The target was the Ig-like SoxY domain-containing protein.

Target sequence: MLRRMMLRGPMLAAVALAGAAQAAEGMVFGCMPLRAKGEQQIEAYIDGFVPGDYPPSKIESIRVLARFGADVYEFFPEHVKQIELSGGALRIHLLQPLSAGAVAEMRIEGNLAAKKGGEAPMQVWLRNERREARGDVRCTIE

Starting binder sequence: MTVKEIRKEFRREWDELHFATRDYLKKEDAKIIKALKEAGASEENVDKARYALEQARAGILYNIAKQKKEVMALLKEMME

A model of the two together, with the target as the first chain:
């Protein structure tokens, strides 16, 4: 009961405003860390929506939760500066201004799997005000 | 109910949890910021507090996202 009521306002309004996109047939783009916990400075969990059939022509609604050491960053679709997808090659660029003049920037690059459901490794790069590093994720579209 | 259907419902419930948690924490963070301003905190200190709250919120949400993805991967193995 409470969970349903707490979600009703913002979720219903968002769905109503983007209803056609929510009703469209599509697939889920997803990434998770390629290596075991603690083996990489950058660990990222990525979600997205792929309209239509495989192979994809575009990926939308990108969300990222990324850990860079003790720092954590959440990127939303409005932080996406560019998505390039051509011949299976994918490049995503995200930039997020934060409070206190801080900035987080992320890039995701790699080649999608040949077949739907296949796993593909991709590189991520993350920069904050003090440092930058790379990490590896494994991504699927299903 | 198949494992595939269970996995789909798990994803839906955990996405709802993620967004509800984010919304709740953003609202609570806004109250904290308002209280700091009313207590006379400088704009610089308010900005530092906002950044710290953003980081804490992102950390909580990161753990939800991590658990979601790990369980989703486990359920996928059960489908195969």
């Amino acid at each position: 009961m409470l969970r349903r009521m707490m979600l009703r306002g913002p979720m219903l309004a968002a769905v109503a405003l983007a209803g056609a996109a929510q009703a469209a047939e599509g697939m889920v783009f997803g990434c998770m860390p390629l290596r075991a916990k603690g083996e990489q400075q950058i660990e990222a969990y990525i979600d997205g929506f792929v309209p239509g059939d495989y192979p994809p022509s575009k990926i939308e609604s990108i969300r990222v939760l990324a850990r860079f050491g003790a720092d954590v960053y959440e990127f939303f679709p409005e932080h996406v500066k560019q998505i390039e997808l051509s011949g299976g090659a994918l490049r995503i660029h995200l930039l997020q201004p934060l409070s206190a003049g801080a900035v987080a920037e992320m890039r995701i690059e790699g080649n999608l799997a040949a077949k739907k459901g296949g796993e593909a490794p991709m590189q991520v790069w993350l920069r904050n005000e003090r440092r930058e590093a790379r990490g590896d994720v494994r991504c699927t579209i299903e | 109910m198949t494992v595939k259907e269970i996995r789909k419902e798990f994803r839906r419930e955990w996405d709802e949890l993620h967004f509800a948690t984010r919304d709740y924490l953003k609202k609570e963070d806004a109250k904290i910021i308002k209280a700091l301003k009313e207590a006379g905190a400088s704009e610089e200190n308010v900005d530092k507090a906002r950044y710290a709250l953003e980081q804490a919120r992102a950390g909580i949400l990161y753990n939800i996202a991590k658990q979601k993805k790990e369980v989703m991967a486990l359920l996928k193995e059960m489908m195969e």

All structures and binding outcomes described here were computed rather than measured.

## Variant 1

With asparagine in place of the binder's Lys69, on helix 2, predicted binding was stronger. Asparagine still lay against the target's Met32 and Tyr45, but lacked lysine's salt bridge to Asp47 and hydrogen bond to the Ile46 backbone. The binder's Ala65 now met Tyr45, so the shorter side chain may have allowed a closer fit. This variant became the parent sequence.

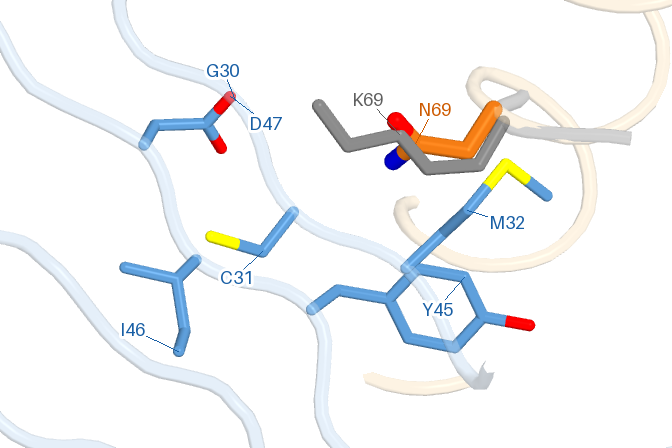
Asparagine (orange) in place of Lys69 (gray), with the target's Met32, Tyr45, Ile46 and Asp47 (blue). These views use one predicted model apiece and draw its polar contacts as dashes; the text goes by what most predictions agree on, which may be fewer bonds.

## Variant 2

Tyrosine in place of Glu16 (helix 1), with threonine in place of Ala58 and valine in place of Gly59 (helix 2), made predicted binding weaker. Tyr16 stayed peripheral, Thr58 kept alanine's contacts and Val59 pressed against the target's Val72, but the binder's Tyr51 left the target's Leu98, Ser99 and Ala102. The added bulk may have lifted that stretch of helix.

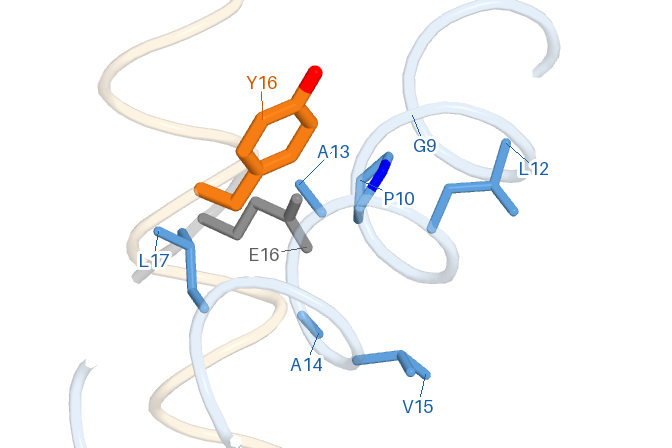
Tyrosine in place of Glu16, with the target's Pro10, Leu12 and Val15.

## Variant 3

Helix 2 received glutamate in place of Asp47, glutamine in place of Leu53 and leucine in place of Met72. Predicted binding was stronger, and all three mutations entered the parent sequence. Glu47 kept aspartate's contact with the target's Ala100 and added a hydrogen bond to its backbone. Positions 53 and 72 had no lasting target contact, making glutamate's longer reach a plausible, though unisolated, cause.

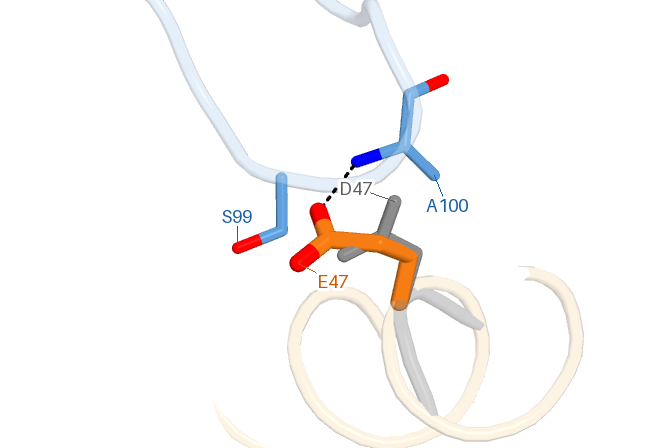
Glutamate in place of the binder's Asp47, with the target's Ser99 and Ala100.

## Variant 4

Alanine in place of Arg12, on helix 1, left predicted binding about the same. Neither residue engaged the target consistently, and the parent sequence was retained.

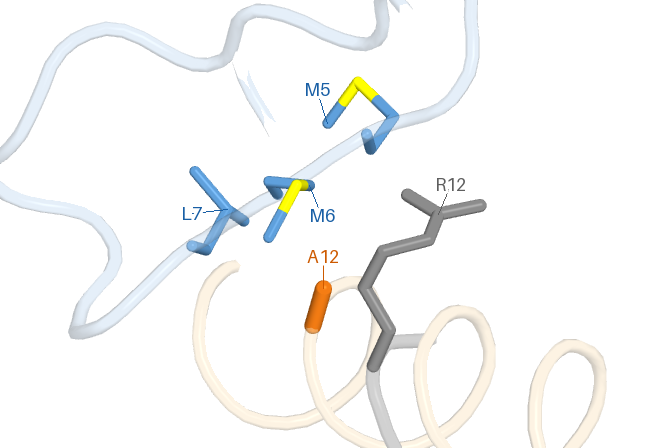
Alanine in place of Arg12, with the target's Met5, Met6 and Leu7.

## Variant 5

With isoleucine in place of Glu16, predicted binding hardly changed. Glutamate had grazed the target's Met6, whereas isoleucine rested on Val15. This hydrophobic contact apparently added little, and the mutation was dropped.

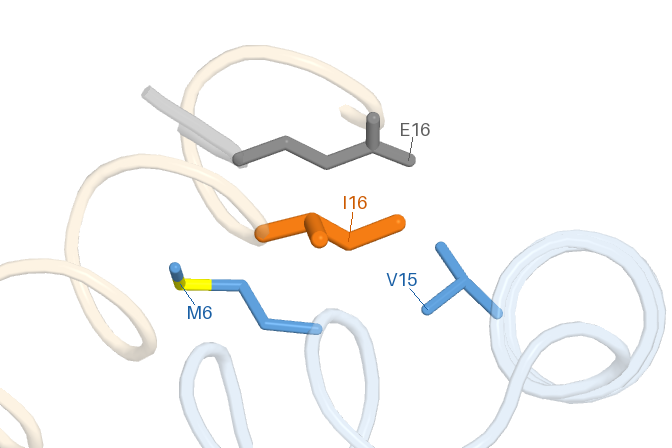
Isoleucine in place of Glu16, with the target's Met6 and Val15.

## Variant 6

Lysine in place of Glu54, methionine in place of Ala65 and threonine in place of Val71, all on helix 2, gave far weaker predicted binding. Lys54 lost glutamate's hydrogen bonds to the target's Ser99. Met65 spread beyond the target's Tyr45 and Leu65 to Ile46, Asp47 and Arg63, while position 71 stayed clear. The binder shifted, possibly from lost anchoring or from crowding.

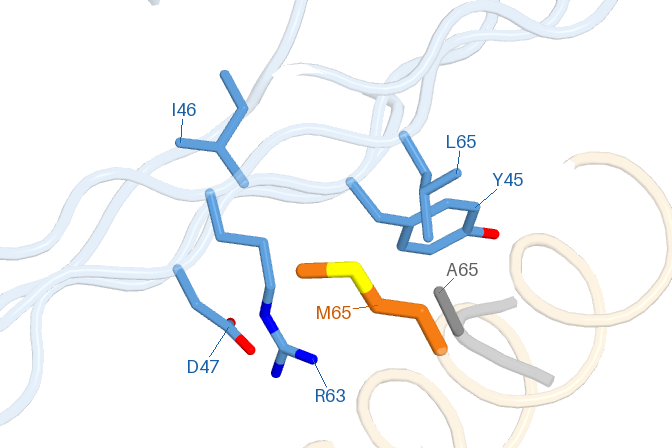
Methionine in place of Ala65, with the target's Tyr45, Asp47, Arg63 and Leu65.

## Variant 7

This variant had tryptophan in place of Glu70, on helix 2, and predicted binding was similar. Both side chains only brushed the target's Met32. The binder's Tyr62 lost its hydrogen bond and packing with the target's Glu43, suggesting that these were dispensable. The parent sequence stood.

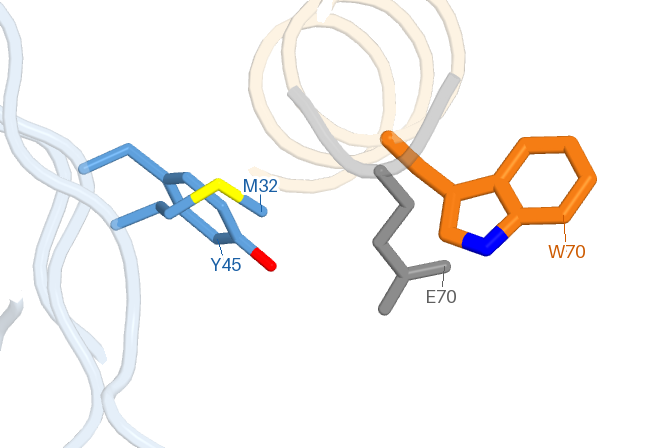
Tryptophan in place of Glu70, with the target's Met32 and Tyr45.

## Variant 8

With glutamine in place of Phe19 (helix 1), and tryptophan in place of Lys48 and tyrosine in place of Leu61 (helix 2), predicted binding was much weaker. Phenylalanine had rested on the target's Leu12 and Arg63; glutamine merely skimmed Arg63. Trp48 settled on the target's Ala100, and Tyr61 on its Leu65 and Glu74. The new rings may have displaced the binder, which moved and lost the salt bridge between its Arg11 and the target's Glu142.

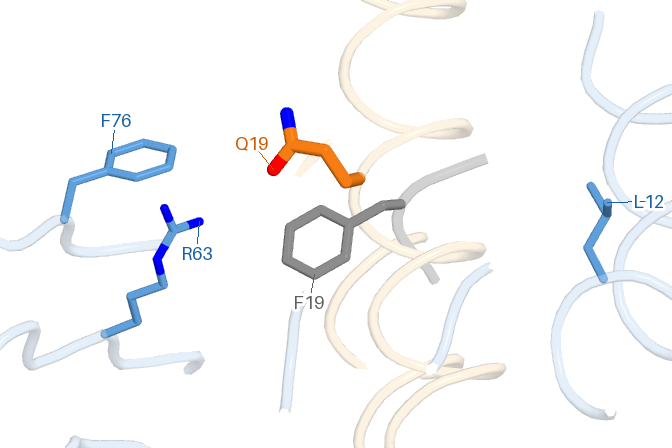
Glutamine in place of Phe19, with the target's Leu12, Arg63 and Phe76.

## Variant 9

Tryptophan in place of His18, on helix 1, led to weaker predicted binding. The larger ring stayed on the target's Leu65 and reached Phe76, but forfeited histidine's hydrogen bond to Glu74. The binder's Arg57 gained a salt bridge to Glu74, while its Ala65, Ala73 and Lys76 lost contacts. A compact polar ring seemed to suit this site better.

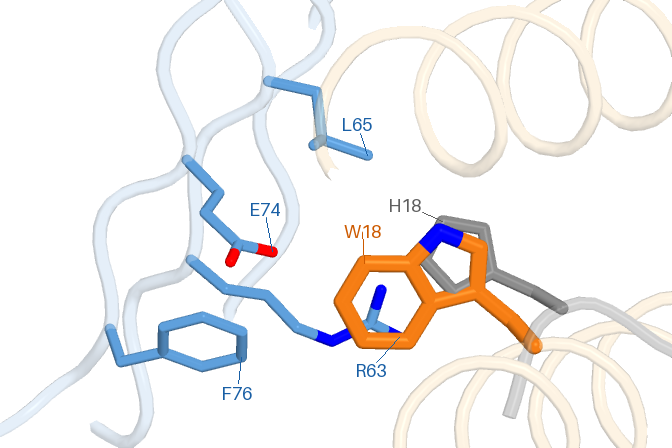
Tryptophan in place of His18, with the target's Leu65, Glu74 and Phe76.

## Variant 10

Lysine in place of Arg7 (helix 1) accompanied aspartate in place of Glu47 and phenylalanine in place of Gln55 (helix 2). Predicted binding was far weaker, and the binder could not be placed reliably. In the parent sequence, Arg7 paired with the target's Glu142, while Glu47 and Gln55 hydrogen-bonded to the target backbone at Ala100 and Val72. Phenylalanine's side chain cannot make such a bond, but no single mutation could be blamed.

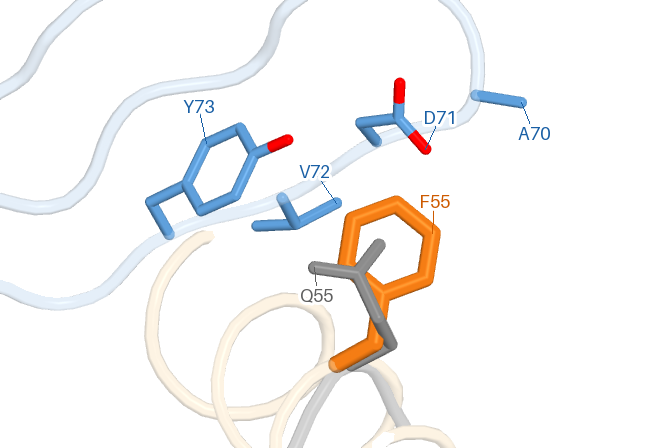
Phenylalanine in place of Gln55, overlaid on the parent's pose, with the target's Asp71, Val72 and Tyr73.

## Variant 11

Glutamine in place of Asp23, on helix 1, made no appreciable difference to predicted binding and was not kept. Neither residue held a persistent contact with the target.

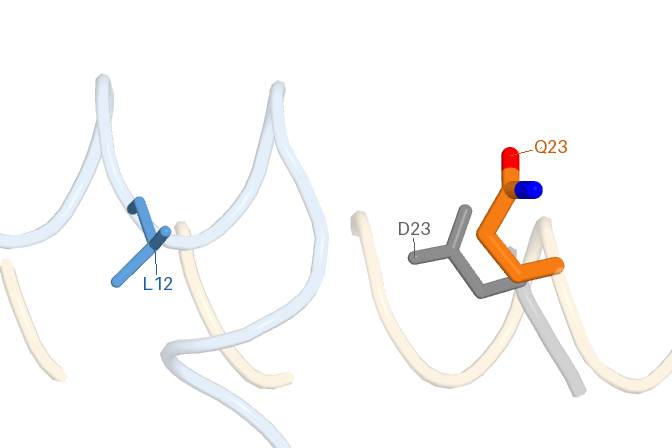
Glutamine in place of Asp23, with the target's Leu12.

## Variant 12

Lysine in place of Glu54, this time alone, made predicted binding far weaker. Glutamate had hydrogen-bonded to the backbone and side chain of the target's Ser99; lysine, whose charged amine cannot accept hydrogen bonds, found no stable partner. The binder shifted, and its His18 and Glu47 lost their hydrogen bonds too. Glu54 therefore appeared to be an anchor, whose loss could also account for variant 6.

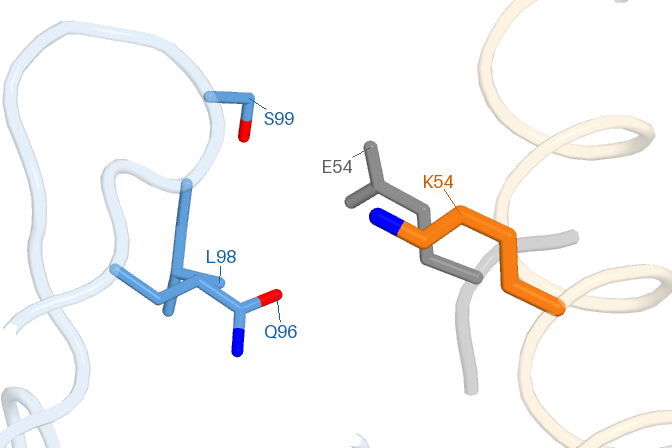
Lysine in place of Glu54, with the target's Gln96, Leu98 and Ser99.

## Variant 13

Helix 2 carried lysine in place of Glu47, tryptophan in place of Tyr51 and leucine in place of Gln55, and predicted binding was much weaker. The hydrogen bonds to the target backbone at Ala100 and Val72 disappeared. Trp51 kept the target's Leu98 but lost Ser99 and Ala102. Any of these losses may have contributed.

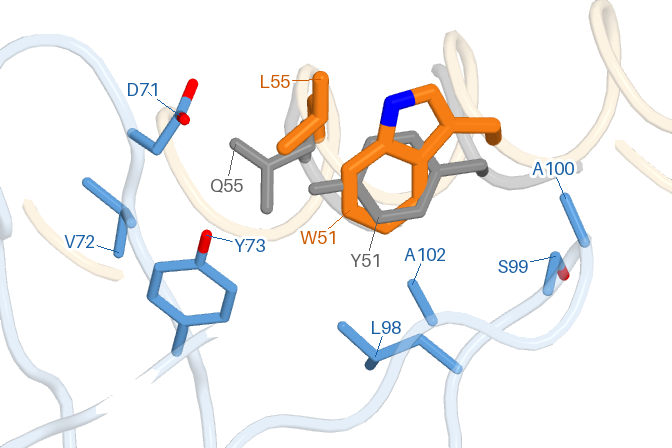
Tryptophan in place of Tyr51 and leucine in place of Gln55, with the target's Val72, Leu98, Ser99 and Ala102.

## Variant 14

With histidine in place of Arg7 and alanine in place of Lys8 (helix 1), plus serine in place of Tyr62 (helix 2), predicted binding was far weaker. No dependable model of the complex emerged. Tyr62 had covered the target's Glu43, Tyr45, Leu65, Ala66, Arg67 and Val72, a patch serine was probably too small to fill. Lys8 had no regular partner, but losing Arg7's salt bridge may also have mattered.

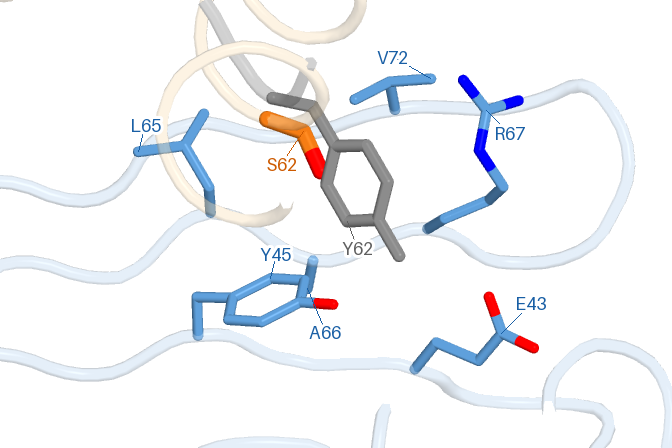
Serine in place of Tyr62, overlaid on the parent's pose, with the target's Glu43, Tyr45, Leu65 and Val72.

## Variant 15

Serine in place of Asp23, threonine in place of Glu54 and leucine in place of Glu70 resulted in much weaker predicted binding. None of the new residues held on to the target, and the binder's Arg50 also left the target's Ser99. Positions 23 and 70 had tolerated other mutations, so the likeliest cause was threonine being too short to reach Ser99.

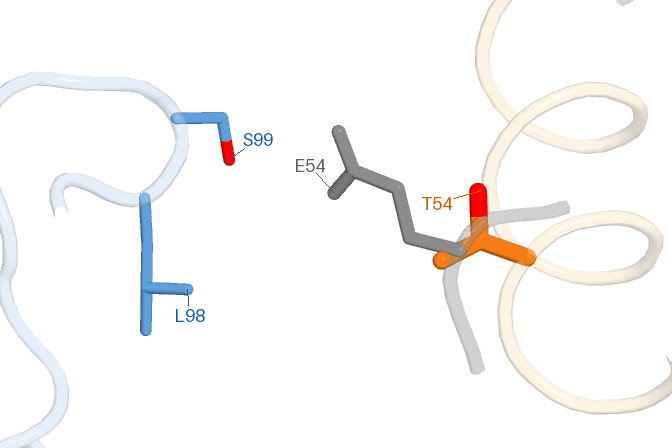
Threonine in place of Glu54, with the target's Leu98 and Ser99.

## Variant 16

On helix 1, alanine in place of Arg12, leucine in place of Phe19 and phenylalanine in place of Tyr24 left predicted binding essentially unchanged, and were not adopted. Positions 12 and 24 stayed outside the interface. Leu19 lost the target's Leu12 and only grazed Arg63, suggesting that Phe19's packing was not essential.

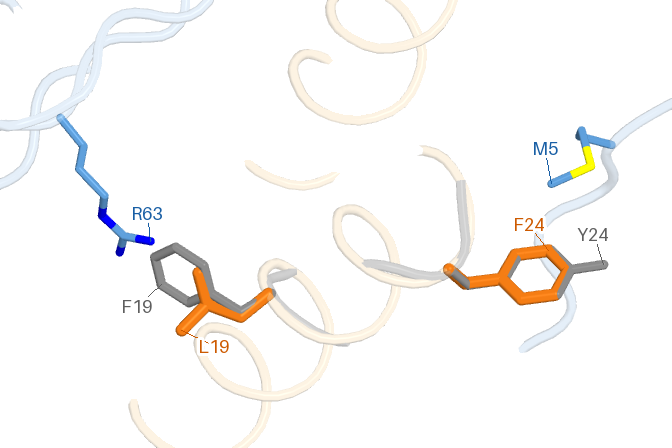
Leucine in place of Phe19 and phenylalanine in place of Tyr24, with the parent overlaid on the new pose beside the target's Met5 and Arg63.

## What the predictions favored

The best design was variant 3, carrying Glu47, Gln53, Asn69 and Leu72. Its predicted binding was far stronger than the starting binder's, and its interface was modelled with confidence.

Final binder sequence: MTVKEIRKEFRREWDELHFATRDYLKKEDAKIIKALKEAGASEENVEKARYAQEQARAGILYNIAKQKNEVLALLKEMME

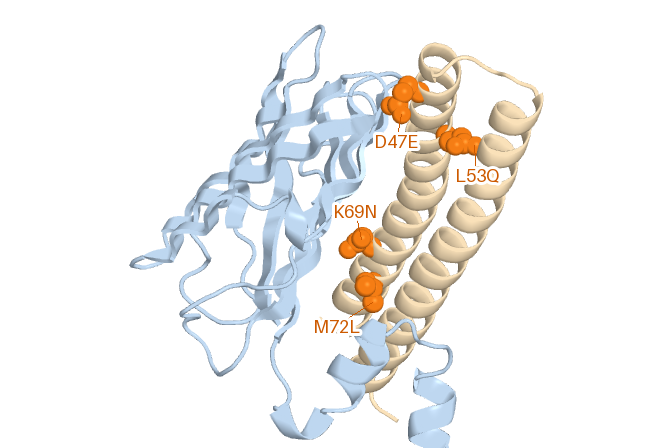
The final complex, with the target pale blue, the binder pale orange and the mutated side chains as orange spheres.

The predictions favored long polar side chains on helix 2 that hydrogen-bond to the target backbone. The clearest case was Glu54 at the target's Ser99; support for Glu47 at Ala100 and Gln55 at Val72 came from combined mutations. Similarly indirect evidence favored Tyr51 and Tyr62 for aromatic packing, and small residues at 58, 59 and 65. At 69, asparagine was preferred to lysine despite the lost salt bridge.

On helix 1, the predictions favored a compact hydrogen-bonding residue, His18, beside the target's Glu74, and possibly the positively charged Arg7 beside Glu142. Binder positions 12, 16, 23 and 70 each tolerated a single mutation without benefit. The changes to avoid were replacing Glu54, trading backbone hydrogen bonds for hydrophobic side chains, and adding bulk where the helices already lay close to the target.